# Designing a minibinder against an acyl carrier protein

The target was an acyl carrier protein from Paraburkholderia.

Target sequence: MSTPTSIEDRVKKVIREQMAIYGSFAPDAISNDFSLADDAGFDSLDRVEVAIGLESEFGIEIEDTVVWAMTTVQDAINAVTNAQGVSA

Starting binder sequence: SPESDEEFAEDAEKLLKEIFELFEEFLEKLKKGEKSKEEIFEEFVKEIFEKYKELKKKEKEMGSDSEDIEELVEDVADIALGILRIARKLAQ

Here is the predicted structure of the unmutated complex.
Amino acid sequence: MSTPTSIEDRVKKVIREQMAIYGSFAPDAISNDFSLADDAGFDSLDRVEVAIGLESEFGIEIEDTVVWAMTTVQDAINAVTNAQGVSA
Amino acid sequence: SPESDEEFAEDAEKLLKEIFELFEEFLEKLKKGEKSKEEIFEEFVKEIFEKYKELKKKEKEMGSDSEDIEELVEDVADIALGILRIARKLAQ
């Protein structure tokens, strides 16, 4: 028996991994209102890389219009849950 | 099926060609300087990501679970991301 990894935790893992690429150190506790642009410092390429990482992590497809609208961690979580509901 | 795998490979080749054409256009735009480098890079990111999404949509429509197709999609994504990383450095 292992502790289940929530969607929230898995999304934050992908975001932390993207931050680590630039030598940035993500806070231990990323809040759901954490801004990808302002708090993580992500540019448009970082957002694409996060989107591709989320698609791989969850086996989903996220529409490009949704990717460009993802502003916060919560937006990324919502993108994943909405895409899982469609992929069935 | 081997027939849909061949068709997908042709689609991937076409998309790769389009990605390189977009990169050539990106470089020309940087040379001309008619827009800011940041704007040119942002447009290029969107164009490349759109091509990636086209490939993902085609993969889904096939319904193939072929490991070769999955690997091809991953390889195309890696190439596109590599081009974008180069473009980011050139636009700095």

All structures and outcomes described here were computed, and none was measured in an experiment.

## The binder's second and third helices

Step 1 changed the binder by F49A, K60Y and R88Y, and it ranked far worse than the start, with no reliable docked structure. In helix 2, F49 had rested against target V48, D64, V67 and W68, and K60 against target E61. In helix 3, R88 had formed salt bridges with target D43 and D46. Losing both hydrophobic bulk and positive charge probably undermined the fit.

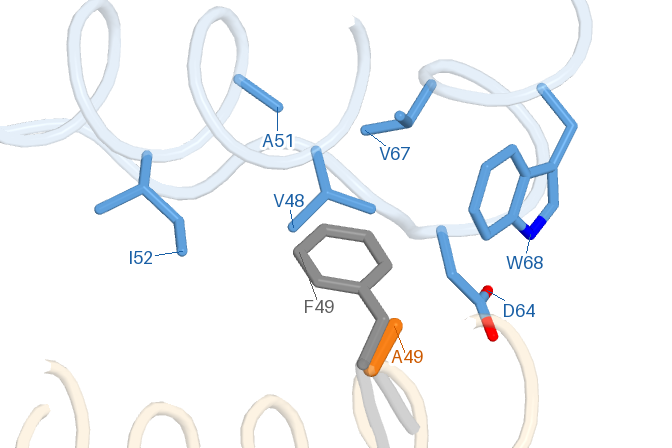
F49A overlaid on the earlier pose near target V48, V67 and W68, with the old side chain gray, the new one orange and target residues blue. Here and below, any dashes link polar atoms that lie close in one sampled model; the text counts only contacts that most of the models share.

Step 2 returned to the start with K46A, K60M and R88K, giving a large predicted loss. Alanine gave up K46's packing on target W68, and methionine only grazed target E61. K88 kept the salt bridge to target D43 and a hydrogen bond to target Y22, but lost the bridge to target D46.

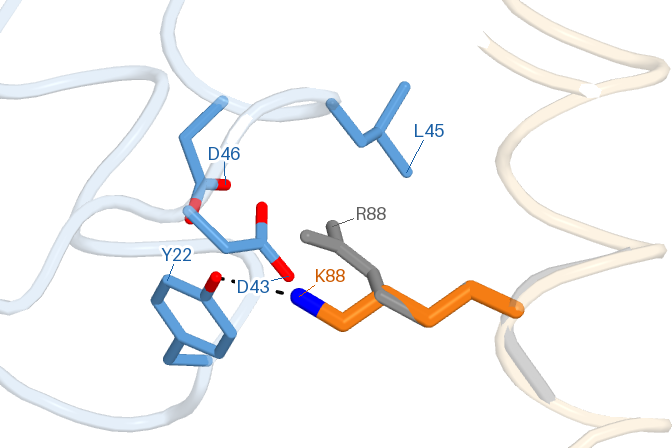
R88K beside target Y22, D43, L45 and D46.

In step 3, K46T, Y52L and L84I sharply reduced predicted binding. The binder docked differently: position 52 moved from target I52 to target L45, position 84 did the reverse, and T46 lost target W68. The original shapes may have helped set the helices' orientation.

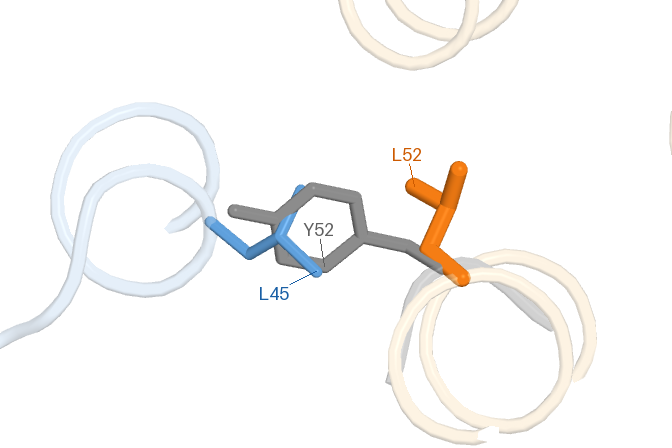
Y52L in the variant's pose, near target L45.

Step 4, combining K46D, L81W and R85V, was predicted to be strongly deleterious. No dependable pose emerged. Valine could not reproduce R85's salt bridge with target E49, tryptophan may have crowded L81's place against target I52, and aspartate brought negative charge toward an acidic target.

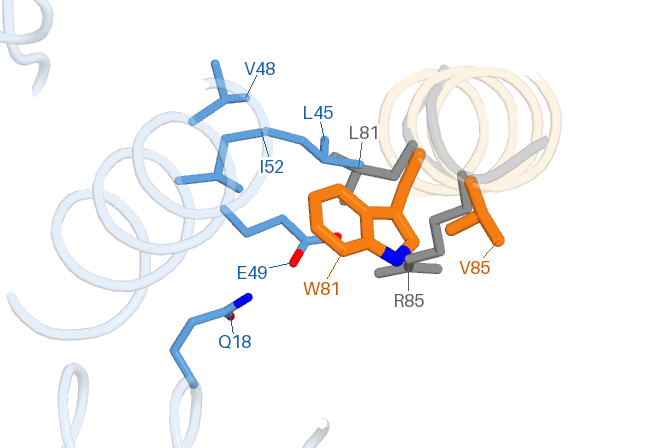
L81W and R85V overlaid on the earlier pose near target E49 and I52.

F41Y, K53P and K56Q ranked far worse in step 5, leaving the binder's placement uncertain. F41 had packed on target L45, while K56 had scarcely reached target E61. K53 had paired with target E55 and donated a hydrogen bond to the backbone of target I62. Proline could do neither, and it tends to disrupt helices.

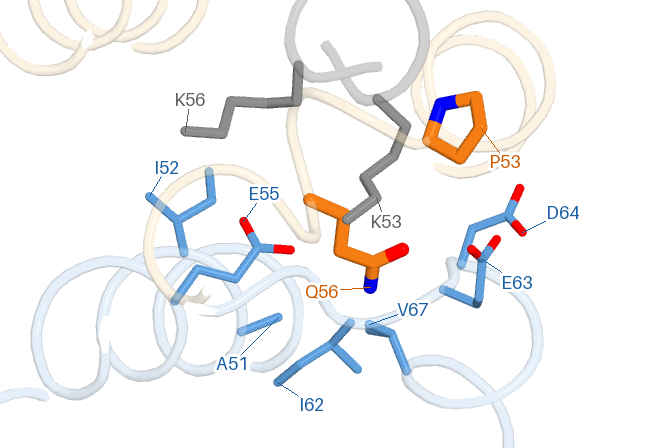
K53P and K56Q overlaid on the earlier pose near target E55 and I62.

## The surface around target L45 and its neighbors

Step 6 introduced K56Y, L84I and R88W, for a large predicted loss. The model found no convincing complex. Both L84 and R88 had packed on target L45. Tryptophan could offer a packing surface, but no charge to complement the neighboring target aspartates.

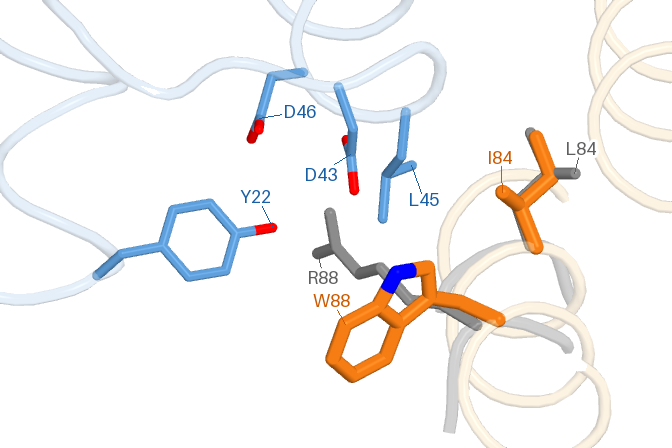
R88W and L84I near target Y22, D43, L45 and D46.

With F49Y, R85E and R88K in step 7, predicted binding was essentially unchanged, and the start was retained. Y49 kept phenylalanine's contacts and added target I52. E85 put a like charge beside target E49, although it and binder V45 gained packing on target L45. K88 again lacked the bridge to target D46, which suggested that this bridge alone had not decided step 2. Added packing may have offset the poorer charge pairing.

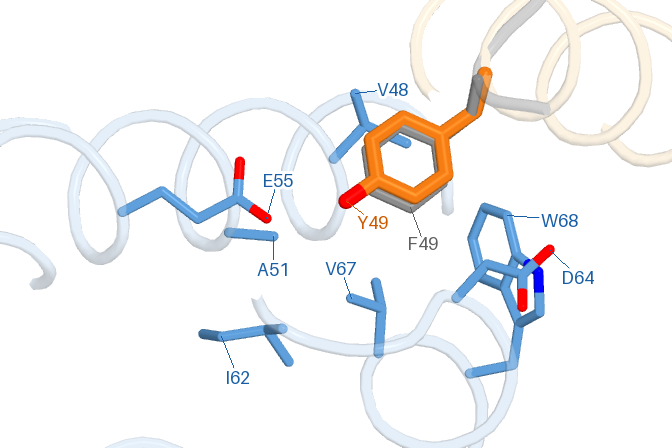
F49Y among target V48, D64, V67 and W68.

Step 8 tried K53Y, R85Y and R88K and ranked far worse, without a trustworthy pose. The tyrosines removed the positive partners of target E55 and E49. Since step 7 had tolerated K88 and the loss of R85, suspicion fell on position 53, though that change was not isolated.

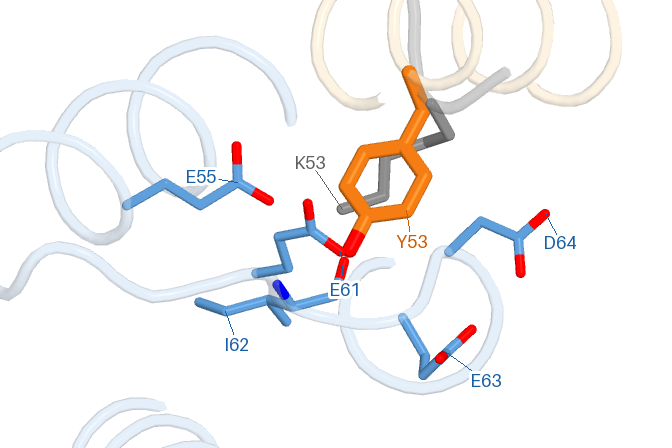
K53Y near target E55, I62 and D64.

## Helix 2 and the patch around target W68

Step 9 made F49L, K51I and K60H, which were predicted to be beneficial together. Leucine preserved the packing on target V48, D64, V67 and W68, so an aromatic ring appeared unnecessary there. Position 51 made no lasting target contact before or after, and H60 only brushed target E61. These contacts did not explain the gain. All three changes were carried forward in the best design so far.

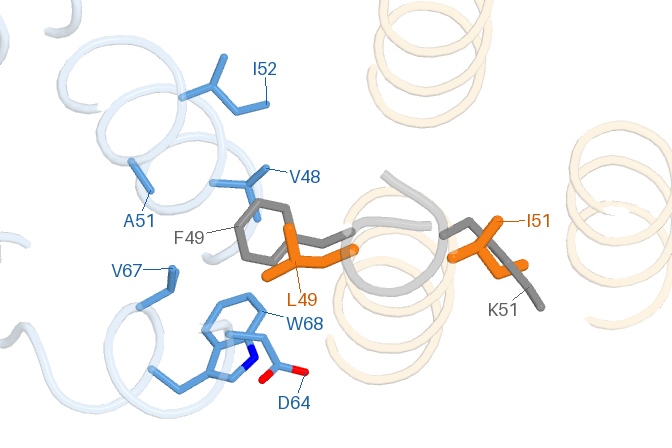
F49L and K51I, with target V48, D64, V67 and W68.

Against that design, step 10's V45Q, L81H and R88H greatly reduced predicted binding. Docking became uncertain. Polar side chains had replaced V45, which packed on target S44 and W68, and L81, which packed on target I52. Histidine, short and mostly uncharged, was also an unlikely substitute for R88's salt bridges.

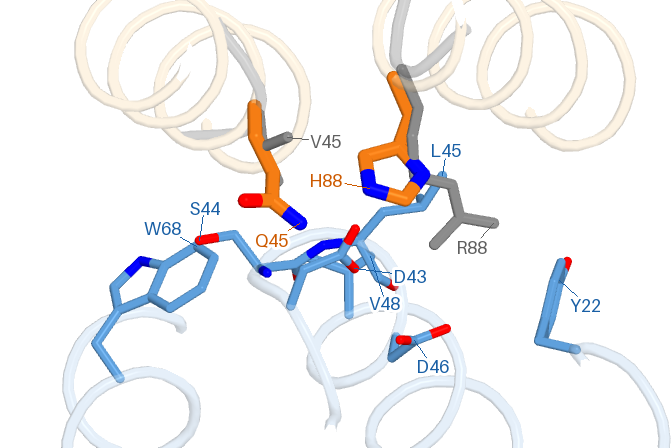
R88H and V45Q overlaid on the earlier pose near target D43, S44, D46 and W68.

In step 11, F41M, V45W and K53Y produced a large predicted loss, and no clear binding pose. Methionine replaced the ring against target L45, tryptophan may have overfilled valine's space beside target W68, and tyrosine removed the charge facing target E55.

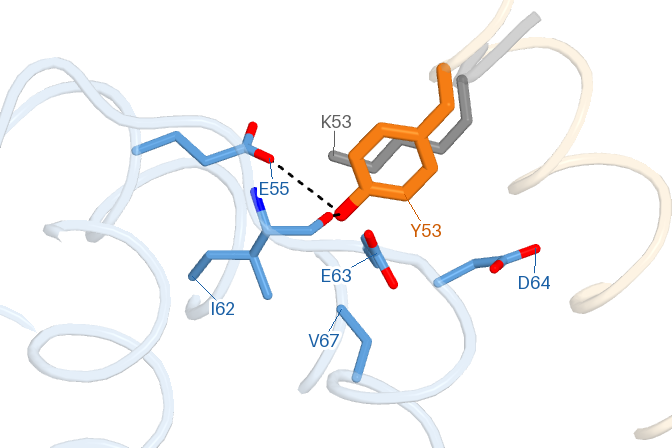
K53Y beside target E55, I62 and D64.

Step 12, with K46I, L49V and K53V, ranked far worse. I46 still packed on target W68, but the shorter V49 no longer reached target V67. V53 traded its links to target E55 and I62 for packing on target D64. Binder Y52 gained a hydrogen bond to target E55, evidently too little compensation, while binder E59 came near the like charge of target E61.

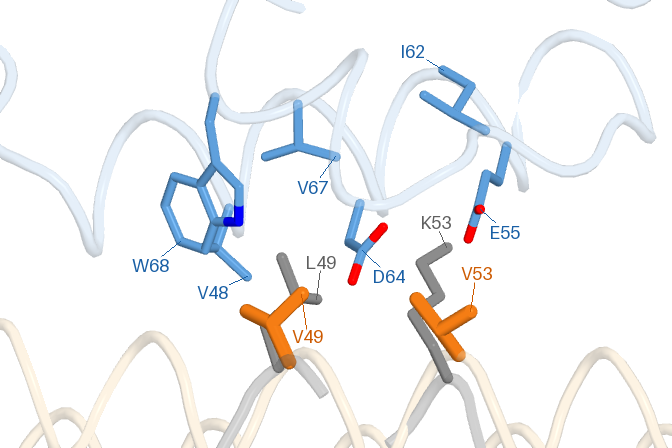
L49V and K53V near target V48, E55, I62 and V67.

E42D, L49K and E50K, in step 13, were predicted to be highly deleterious. The binder had no well-defined placement. E42 had only skimmed target S44, and E50K might have relieved repulsion from target D64. However, L49K put a charge into a largely hydrophobic patch, a plausible cause of the loss.

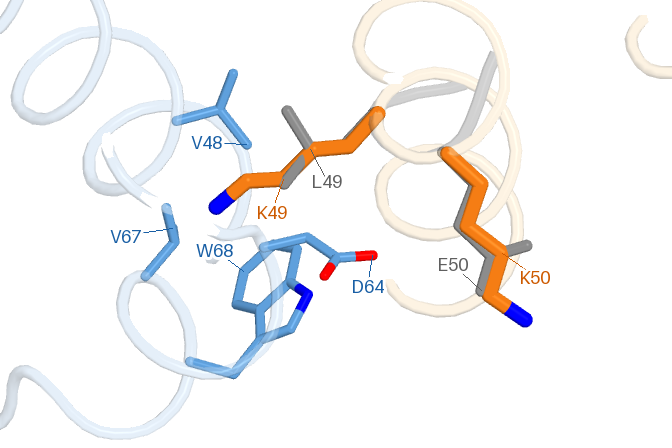
L49K and E50K overlaid on the earlier pose near target V48, D64, V67 and W68.

## The target loops carrying D43 and E61

Step 14 combined Y52M, K56E and R88F; predicted binding fell steeply, and the pose was unresolved. Methionine replaced the ring against target I52, glutamate risked repelling target E61, and phenylalanine could not form salt bridges with target D43 and D46.

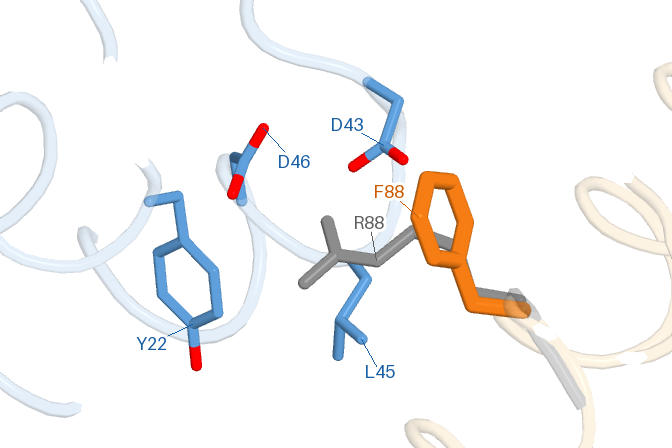
R88F overlaid on the earlier pose near target Y22, D43, L45 and D46.

Step 15 brought E42D, F44L and H60R, for a predicted gain. The shorter D42 formed a hydrogen bond with target S44. R60, long and positively charged, packed on target E61 and made a salt bridge with it. Binder position 44 had no persistent target contact in either form. The new polar links were a reasonable explanation, although neither was tested alone. This became the best design so far, keeping all three changes.

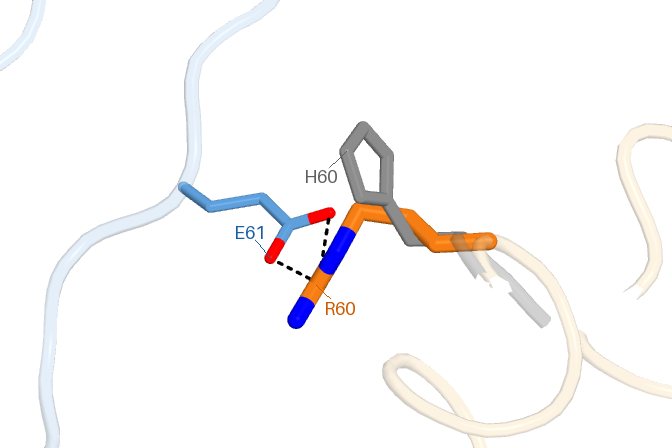
H60R beside target E61.

## Packing and charge along both helices

Built on that design, step 16's F41Y, L81V and L84H ranked far worse. No credible docking was found. F41 and L84 had flanked target L45, and both replacements added polar groups to that hydrophobic contact. Valine also shortened the side chain lying against target E49 and I52.

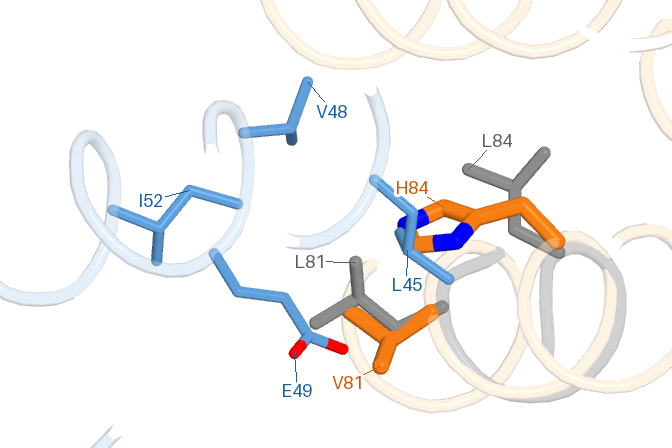
L81V and L84H overlaid on the earlier pose near target L45, E49 and I52.

For step 17, F41Y, R60Y and R88K gave a large predicted loss, with the pose in doubt. R60Y removed the charge paired with target E61, but earlier designs had docked without that bridge. The hydroxyl added near target L45 was another suspect, since every variant containing F41Y had docked unreliably.

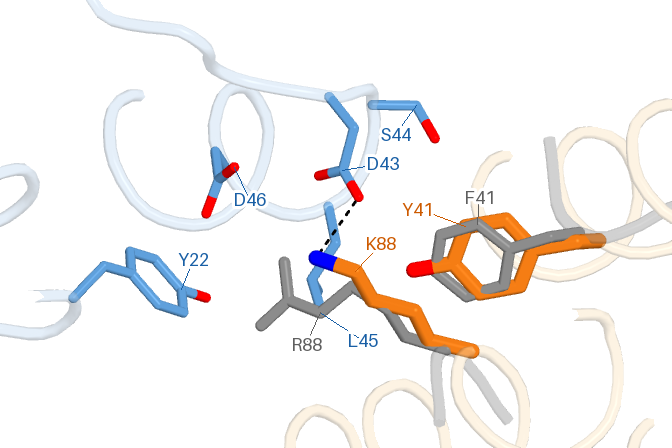
R88K and F41Y near target Y22, D43, L45 and D46.

Step 18 applied L49V, K53Q and R60M, and predicted binding was much reduced. V49 lost target D64 and V67. Q53 kept the hydrogen bond to the backbone of target I62, and M60 still packed on target E61, but both salt bridges disappeared. Keeping contact apparently did not make up for lost charge and reach.

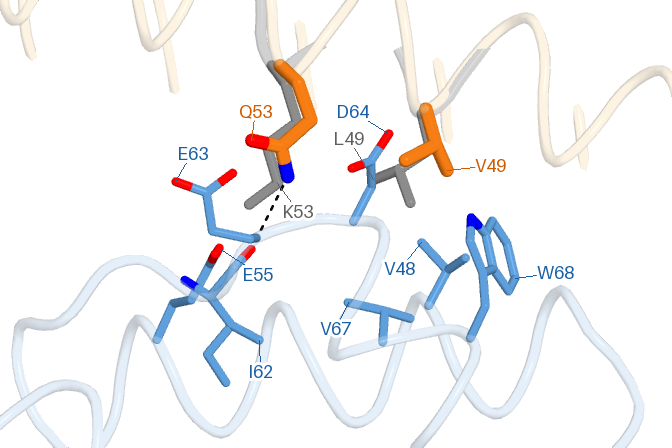
L49V and K53Q near target V48, E55, I62 and W68.

Y52V, K53Y and R88K ranked far worse in step 19. Valine lost contact with target I52. Y53 hydrogen-bonded to the backbone of target I62 and packed nearby, while binder K56 took over the bridge to target E55. K88 kept its bridges to target D43 and D46, so the loss more likely arose at positions 52 and 53.

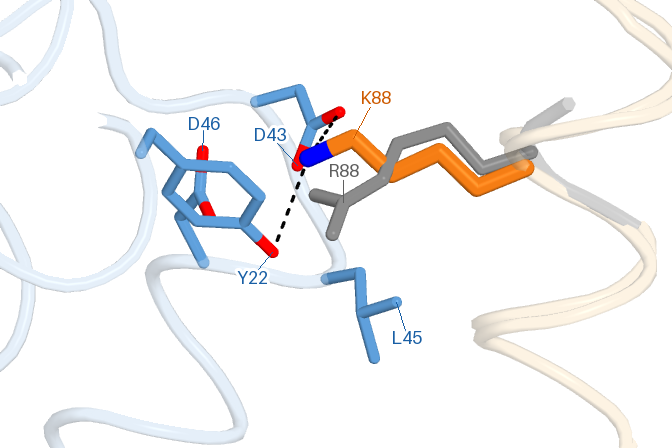
R88K with target Y22, D43, L45 and D46.

## What this target wants from a binder

The best design overall came from step 15. It carried E42D, F44L, F49L, K51I and K60R, ranked better than the start, and had a confidently predicted interface.

Final binder sequence: SPESDEEFAEDAEKLLKEIFELFEEFLEKLKKGEKSKEEIFDELVKEILEIYKELKKKEREMGSDSEDIEELVEDVADIALGILRIARKLAQ

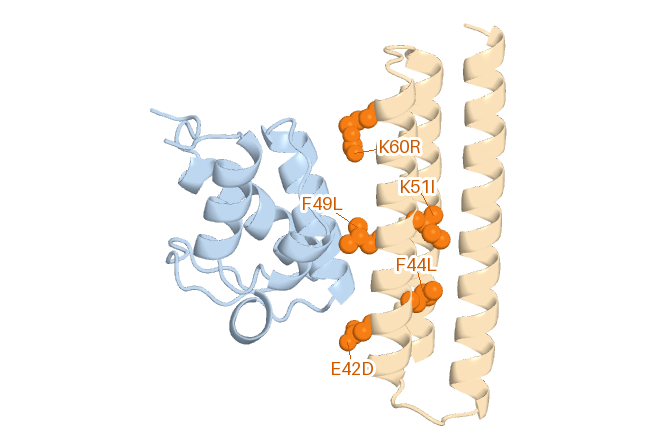
The final complex, with the target pale blue, the binder pale orange and side chains that differ from the start as orange spheres.

The predictions favored a hydrophobic center on the binder: F41, V45 and L84 around target L45, Y52 and L81 against target I52, and K46 lying along target W68. Position 49 suited a substantial side chain reaching target V48, V67 and W68, with leucine in the best design and phenylalanine or tyrosine also accommodated.

Around that center, the predictions favored long, positive side chains facing the target's acids: K53 for target E55 and the I62 backbone, R88 for target D43 and D46, and R60 for target E61. D42 added a hydrogen bond to target S44. R85 paired with target E49 but appeared more negotiable.

Because changes always came in groups, individual effects remained inferences. Still, the predictions argued against small or charged residues at binder position 49, polar substitutions around target L45, replacing binder Y52 or K53, and aromatic residues at binder position 88.